# Side-chain swaps in a nanobody against a DUF1871 protein

A helical glutamate stood out in the binding site of the target, a DUF1871 domain-containing protein from Bacillota. It offered the starting nanobody a charged side chain, a backbone for hydrogen bonding and a surface to lean on. All structures and binding outcomes here were predicted by computer, not measured.

Target sequence: MKYNKIEKIINDWDPINLFPYSPPDEYRTEIEKIYNSCDKVCDKEALGRLIYKVFVDEFGDDVFKFNVNKCVEIAGLILSEDTL

Starting nanobody: QVQLVESGGGLVQAGGSLRLSCAVSGRTYRSDNYGWFRQAPGKEREFVATISGRRGDTLYADSVKGRFTISRDTAKNMVFLQMNSLKIEDTALYYCAVSKKIIYPLYMEPSEVDYWGQGTQVTVSS

Backbone model:
Amino acid sequence: MKYNKIEKIINDWDPINLFPYSPPDEYRTEIEKIYNSCDKVCDKEALGRLIYKVFVDEFGDDVFKFNVNKCVEIAGLILSEDTL
Amino acid sequence: QVQLVESGGGLVQAGGSLRLSCAVSGRTYRSDNYGWFRQAPGKEREFVATISGRRGDTLYADSVKGRFTISRDTAKNMVFLQMNSLKIEDTALYYCAVSKKIIYPLYMEPSEVDYWGQGTQVTVSS
Repeated sequence: MKYNKIEKIINDWDPINLFPYSPPDEYRTEIEKIYNSCDKVCDKEALGRLIYKVFVDEFGDDVFKFNVNKCVEIAGLILSEDTL
Repeated sequence: QVQLVESGGGLVQAGGSLRLSCAVSGRTYRSDNYGWFRQAPGKEREFVATISGRRGDTLYADSVKGRFTISRDTAKNMVFLQMNSLKIEDTALYYCAVSKKIIYPLYMEPSEVDYWGQGTQVTVSS
């Protein structure tokens, strides 16, 4: 699982609506936690729950408004091959 | 579910210094922003300073830049306001504030504050 792909998917998603006003690396902490916690093969469901936990722990569920199902969808994008 | 208790206010001569403290308790997150506001008699509550929980970035009102410093002790869950070169016009009731909204740049309007402290009085005499 490549750091740059996690970074691209998370930044494009921008789940807290930080951009364009925040620095471009504002999600670095969340991206690092995701990368380091699942550095081996992670299935889509496990990665989705990890993404959910990382964002809820950081922001709380009154700021992070997405559910686990959305996080599993994002996990699918991270794990997908870069093909059409 | 967040409680804020200010301390460190008092009487000080112009040119002097004070350090305000704010003890923060309850359910807090790294994304929370902390601030200080002040209210002089007959005036509206005005922004003084903020510090972000995530990056430690700070923002100051123009009237206090270079004289006041906001800081945090994350281990003790404390917020501080170091006030140097105090002026008579700094006399006010000083409030600690928490906002759970992600605001960048870190300007905090009173309507964006989720929790207020009770305030600590700062009186600057000539």

Numbering ran sequentially along each chain, without an antibody scheme. The binder's CDR1 loop met that glutamate, Glu58, while CDR2 faced an acidic cluster and CDR3 covered a largely nonpolar patch. Each mutant was compared with the parent sequence, meaning the best design up to that point.

## Arg54→Lys and Tyr104→Phe

Lysine at 54 with phenylalanine at 104 was computed to be unfavorable. In CDR2, Arg54 had formed salt bridges with target Glu26, Glu30 and Glu58, while Tyr104 in CDR3 had rested on target Tyr21, Ser22 and Pro23. Lysine may span several carboxylates less well, but the mutant had no reliable pose and neither swap was isolated.

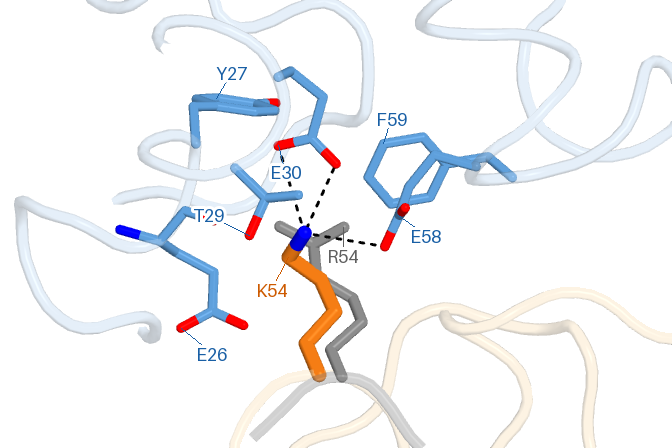
Arg54→Lys, with the old side chain gray, the new one orange and target residues, including Glu26, Glu30 and Glu58, blue. Here and below, any dashes link polar atoms that lie close in one sampled model; the discussion ignores those that don't recur across predictions.

## Tyr107→Arg

Arginine at 107 left the modelled interface essentially unchanged, and the parent sequence stayed. Neither side chain at this CDR3 position touched the target consistently.

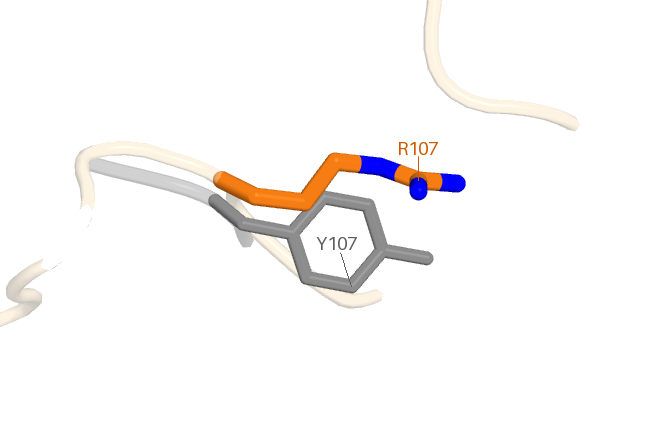
Tyr107→Arg, with no target residue near enough to draw.

## Tyr104→Arg

With arginine at 104, the modelled interface deteriorated. The mutant could not be placed confidently, but a flexible, charged chain probably suited the target's Tyr21–Pro23 stretch less well than a flat ring.

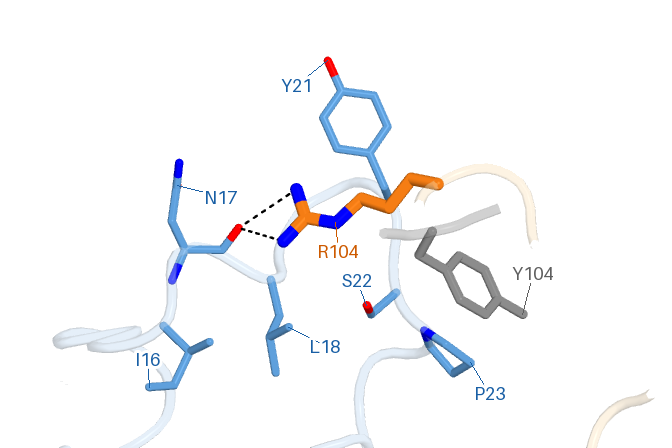
Tyr104→Arg beside target Tyr21, Ser22 and Pro23.

## Tyr29→Phe, Arg30→Ile and Arg55→Gly

These three swaps were computed to be strongly unfavorable. Binder Tyr29 had lain against target Glu58, Phe59 and Gly60. Binder Arg30 had paired with target Glu58, and Arg55 with target Asp25 and Glu26. Removing positive charges opposite an acidic surface was a plausible cause, although no dependable pose emerged.

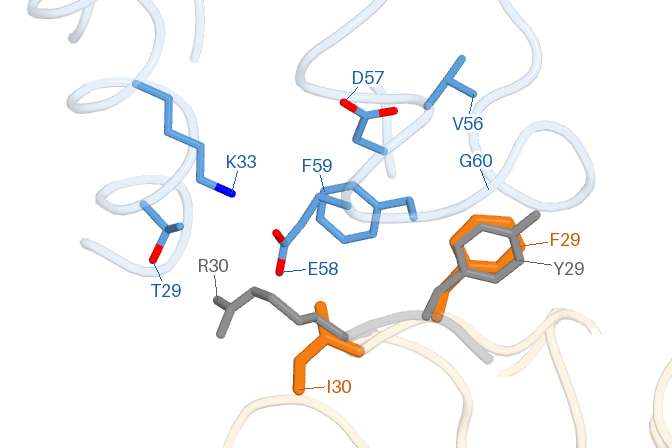
Tyr29→Phe and Arg30→Ile near target Lys33, Glu58 and Phe59.

## Arg30→Tyr, Arg54→His and Ile102→Tyr

The modelled interface deteriorated sharply with this combination, leaving the pose uncertain. Neither tyrosine nor mostly neutral histidine could be expected to replace the arginines' salt bridges. Tyrosine may also have crowded target Ile16, Leu18 and Phe59, where Ile102 of CDR3 had nestled.

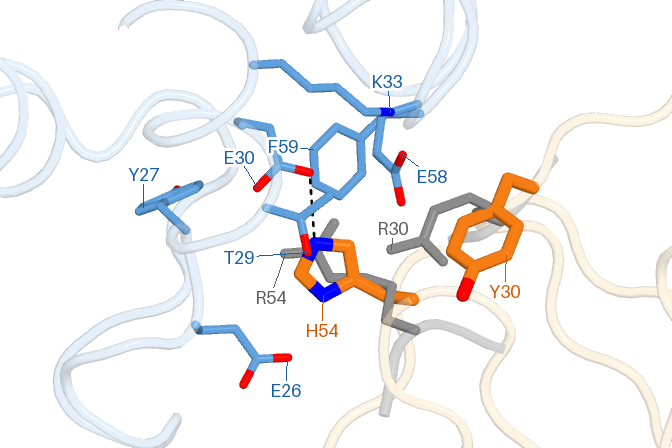
Arg54→His and Arg30→Tyr near target Glu26, Glu30 and Glu58.

## Tyr29→Leu and Ile102→Leu

Leucines at 29 and 102 were computed to be highly unfavorable, and gave no trustworthy placement. Charge was unchanged, which suggested a problem of shape: the binder lost a ring beside target Phe59 and shifted a side-chain branch beside target Ile16 and Leu18.

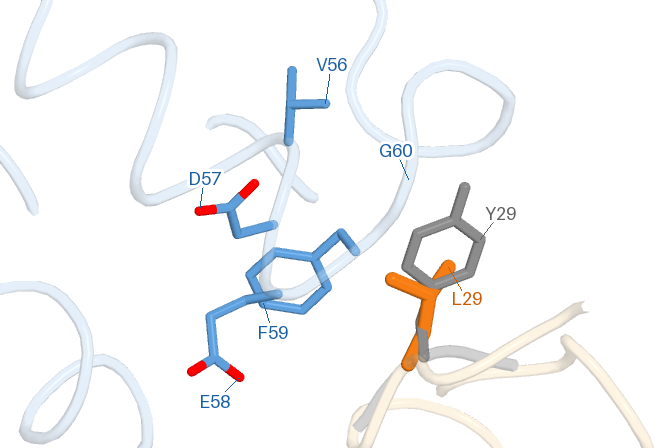
Tyr29→Leu beside target Glu58, Phe59 and Gly60.

## Lys101→Arg, Ile102→Pro and Tyr104→Phe

With these CDR3 swaps the modelled interface improved, and all three entered the parent sequence. Pro102 kept contact with target Ile16 and Leu18 but not Phe59, while Phe104 retained the tyrosine's partners. Position 101 made no lasting contact before or after. Proline may have stiffened the loop, or phenylalanine better matched the nonpolar patch, but no swap could be credited alone.

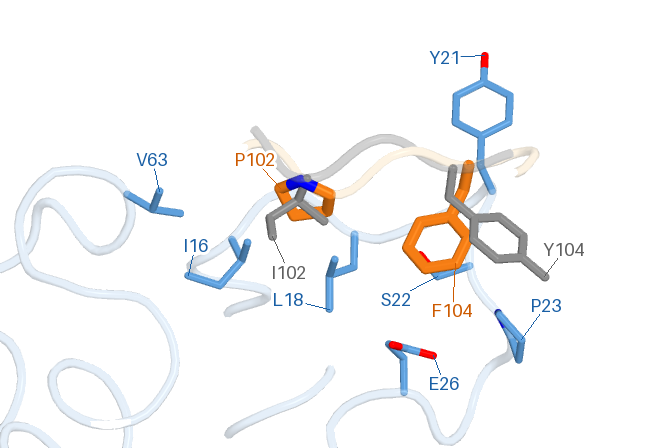
Tyr104→Phe and Ile102→Pro near target Ile16, Leu18, Tyr21 and Pro23.

## Tyr29→Glu and Arg30→Gly

This CDR1 pair was computed to be very unfavorable. It removed a packing ring and the arginine paired with target Glu58, and introduced an acid near that glutamate. Repulsion was plausible, though the mutant's position remained unresolved.

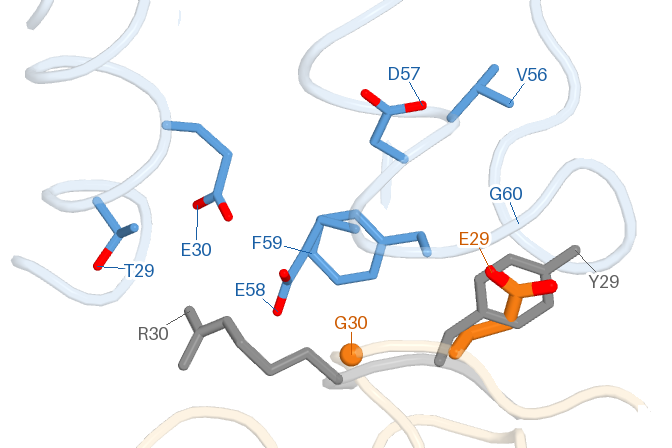
Tyr29→Glu and Arg30→Gly near target Asp57, Glu58 and Phe59.

## Ser31→Ala

Alanine at 31 was computed to be favorable and was carried forward. This CDR1 residue lost serine's side-chain hydrogen bond to the backbone of target Glu58, but kept the backbone-to-backbone bond. It now packed against target Glu58 as well as Phe59, and binder Phe104 gained contact with target Glu26. The spot apparently suited a small nonpolar group better than a hydroxyl.

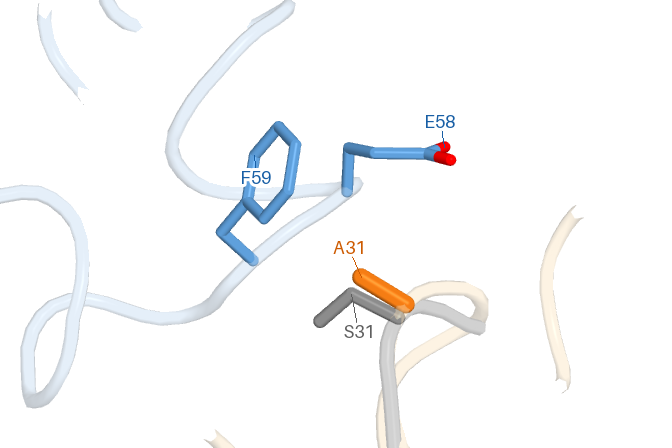
Ser31→Ala beside target Glu58 and Phe59.

## Asn33→Thr and Glu109→Gly

The modelled interface deteriorated under these two swaps. Neither position engaged the target steadily, before or after, so the effect was presumably indirect. Binder Pro102 traded target Ile16 for Phe59, and binder Pro105 picked up target Tyr21.

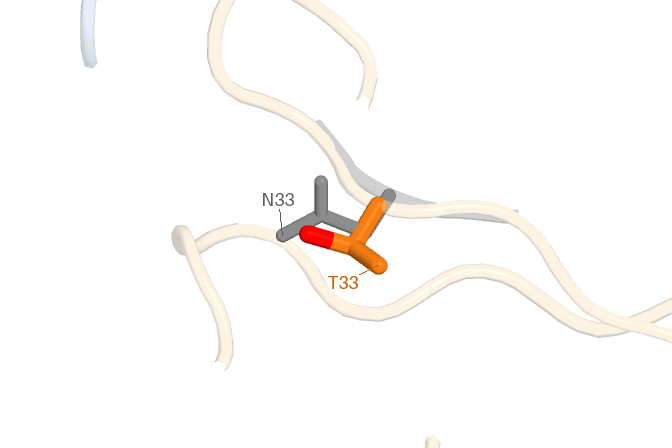
Asn33→Thr, with no target residue within drawing range.

## Arg54→Leu

Leucine at 54 was computed to be strongly unfavorable. It still touched target Glu26 and Phe59, but lost the salt bridges to Glu26, Glu30 and Glu58 and the hydrogen bond to the Glu26 backbone. Binder Phe104 also lost its contact with Glu26. This single swap suggested that nonpolar packing could not replace arginine's polar network.

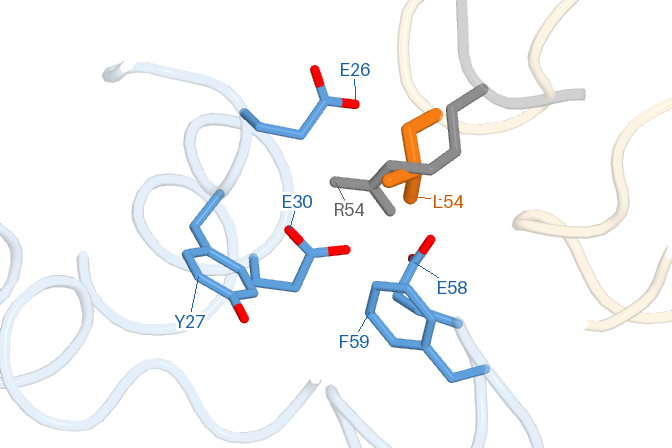
Arg54→Leu among target Glu26, Glu30, Glu58 and Phe59.

## Arg54→Val and Phe104→Tyr

With valine at 54 and tyrosine at 104, the modelled interface deteriorated greatly, and no convincing pose remained. Tyrosine had fitted in the starting design, so the likelier cause was valine, short and uncharged, facing the target's glutamates.

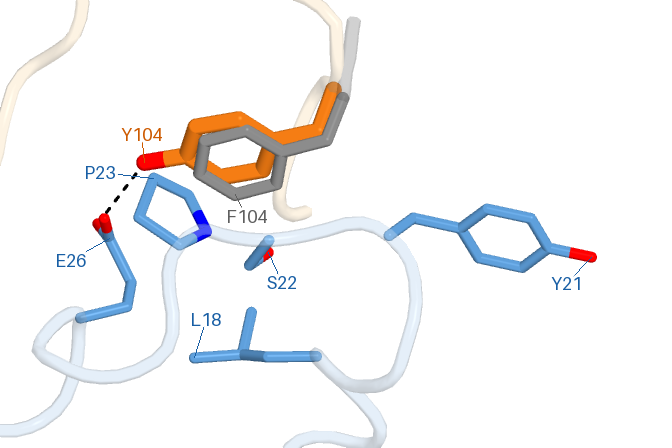
Phe104→Tyr beside target Tyr21, Pro23 and Glu26.

## Arg30→Leu

Leucine at 30 was computed to be highly unfavorable. It stayed against target Glu58 and even gained a backbone-to-backbone hydrogen bond with it, but the salt bridge disappeared. Charge pairing therefore seemed to be the arginine's main contribution.

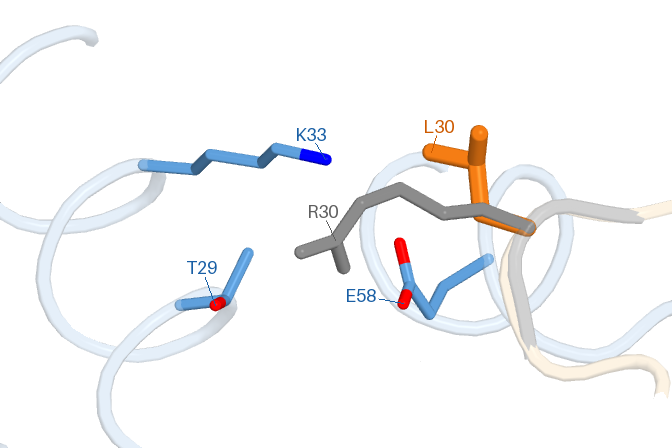
Arg30→Leu near target Thr29, Lys33 and Glu58.

## Arg30→Gln, Arg55→Glu and Lys100→Thr

This trio made the modelled interface deteriorate severely, with no settled pose. Binder Lys100 had only grazed target Val63, whereas both arginines had formed salt bridges. Losing positive charge probably hurt, and the new Glu55 may have repelled target Asp25 and Glu26.

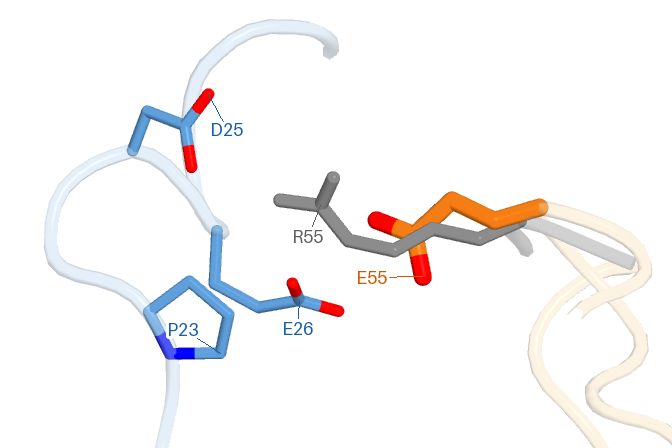
Arg55→Glu, overlaid on the parent's pose, near target Pro23, Asp25 and Glu26.

## Tyr29→Leu, Arg54→Phe and Phe104→Gln

Together these swaps were computed to be very unfavorable. The binder gave up its rings beside target Phe59 and Tyr21, along with the arginine linking the glutamates. The mutant could not be docked reliably, and the losses could not be separated.

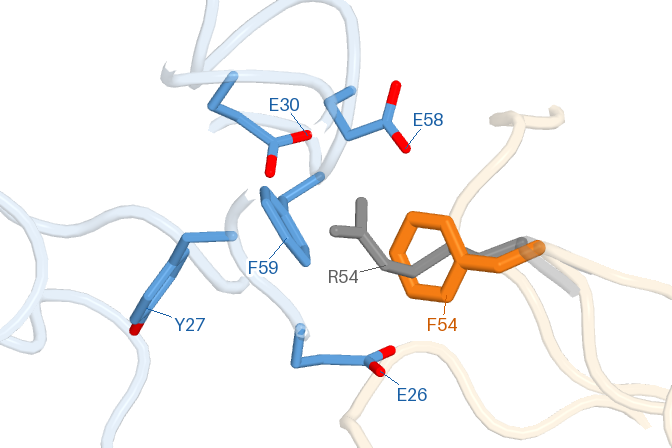
Arg54→Phe, superimposed on the parent's pose, among target Glu26, Glu30 and Glu58.

## Asn33→Thr

With threonine at 33 alone, the modelled interface deteriorated. This CDR1 position again made no steady contact, yet binder Ala31 stopped packing against target Glu58, and binder Pro102 again exchanged target Ile16 for Phe59. Asparagine may have supported the loops' arrangement, and its loss could account for the earlier result with Glu109→Gly.

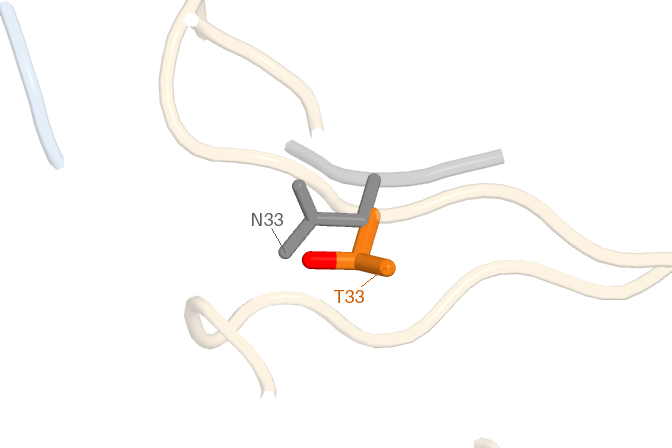
Asn33→Thr, with no target residue close enough to appear.

## Arg27→Tyr, Arg54→Ile and Phe104→Gln

This set was computed to be strongly unfavorable and yielded no credible pose. Arg27 in CDR1 had merely brushed target Asp61, so suspicion fell more on losing the salt bridges of binder Arg54 and the ring of Phe104.

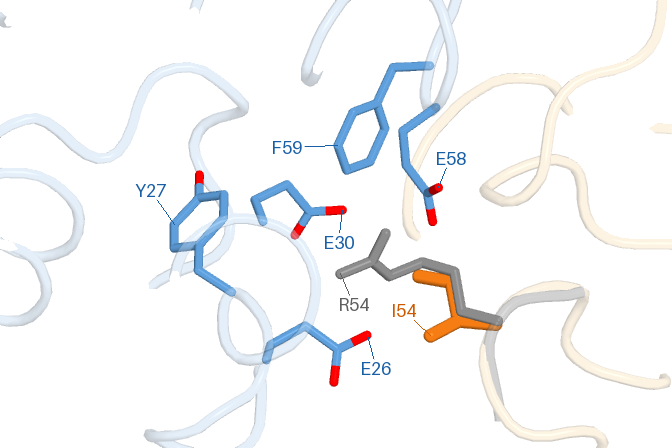
Arg54→Ile, laid onto the parent's pose, near target Glu26, Glu30 and Glu58.

## Arg55→His and Ile103→Leu

With histidine at 55 and leucine at 103, the modelled interface improved, and both were kept. His55 gave up arginine's salt bridges to target Asp25 and Glu26 and its contact with Pro23, but lay against Glu26 and hydrogen-bonded to it. Position 103 in CDR3 had no persistent contact in either form. The contacts did not explain the gain or show which swap produced it.

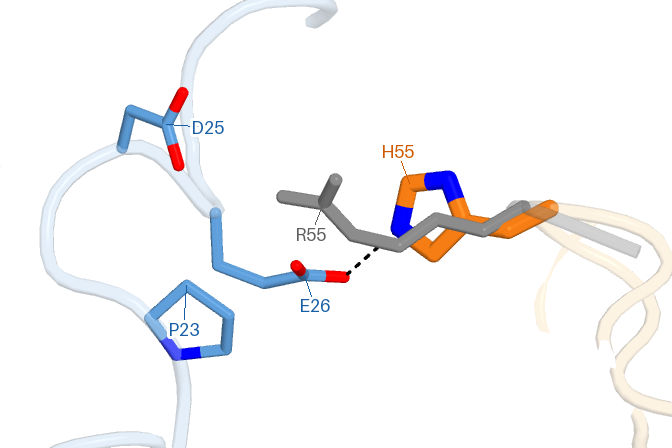
Arg55→His beside target Pro23, Asp25 and Glu26.

## The resulting design

The best design combined Ser31→Ala, Arg55→His, Lys101→Arg, Ile102→Pro, Ile103→Leu and Tyr104→Phe. Its interface, modelled with moderate confidence, was computed to be far more favorable than the starting one.

Final sequence: QVQLVESGGGLVQAGGSLRLSCAVSGRTYRADNYGWFRQAPGKEREFVATISGRHGDTLYADSVKGRFTISRDTAKNMVFLQMNSLKIEDTALYYCAVSKRPLFPLYMEPSEVDYWGQGTQVTVSS

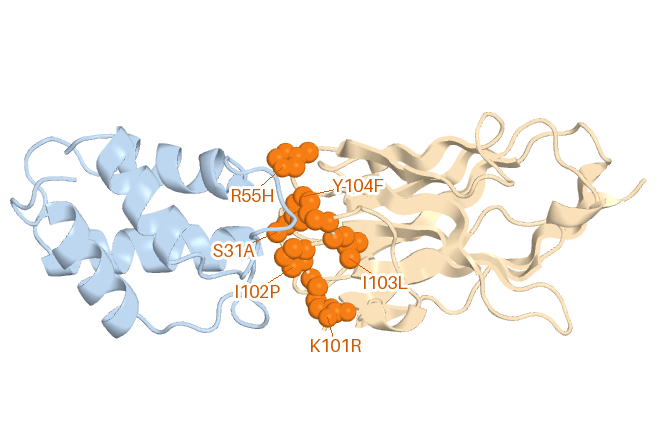
The final complex, with the target pale blue, the binder pale orange and side chains that differ from the start as orange spheres.

## What this target wanted from a binder

The predictions favored arginine at binder position 54, bridging target Glu26, Glu30 and Glu58, and at 30, pairing with Glu58. They also favored a small alanine at 31, against target Glu58 and Phe59, and an aromatic ring at 104, over target Tyr21–Pro23.

Support was less direct for binder Tyr29 on target Phe59 and Gly60, Pro102 on target Ile16 and Leu18, and hydrogen-bonding His55 on target Glu26, because these positions changed only in combinations. The same applied to binder Arg27, which ended in a salt bridge with target Asp61.

The predictions argued against uncharged replacements at binder positions 30 and 54, arginine at 104 and threonine at 33, and more tentatively against acids at 29 or 55, opposite an already acidic surface.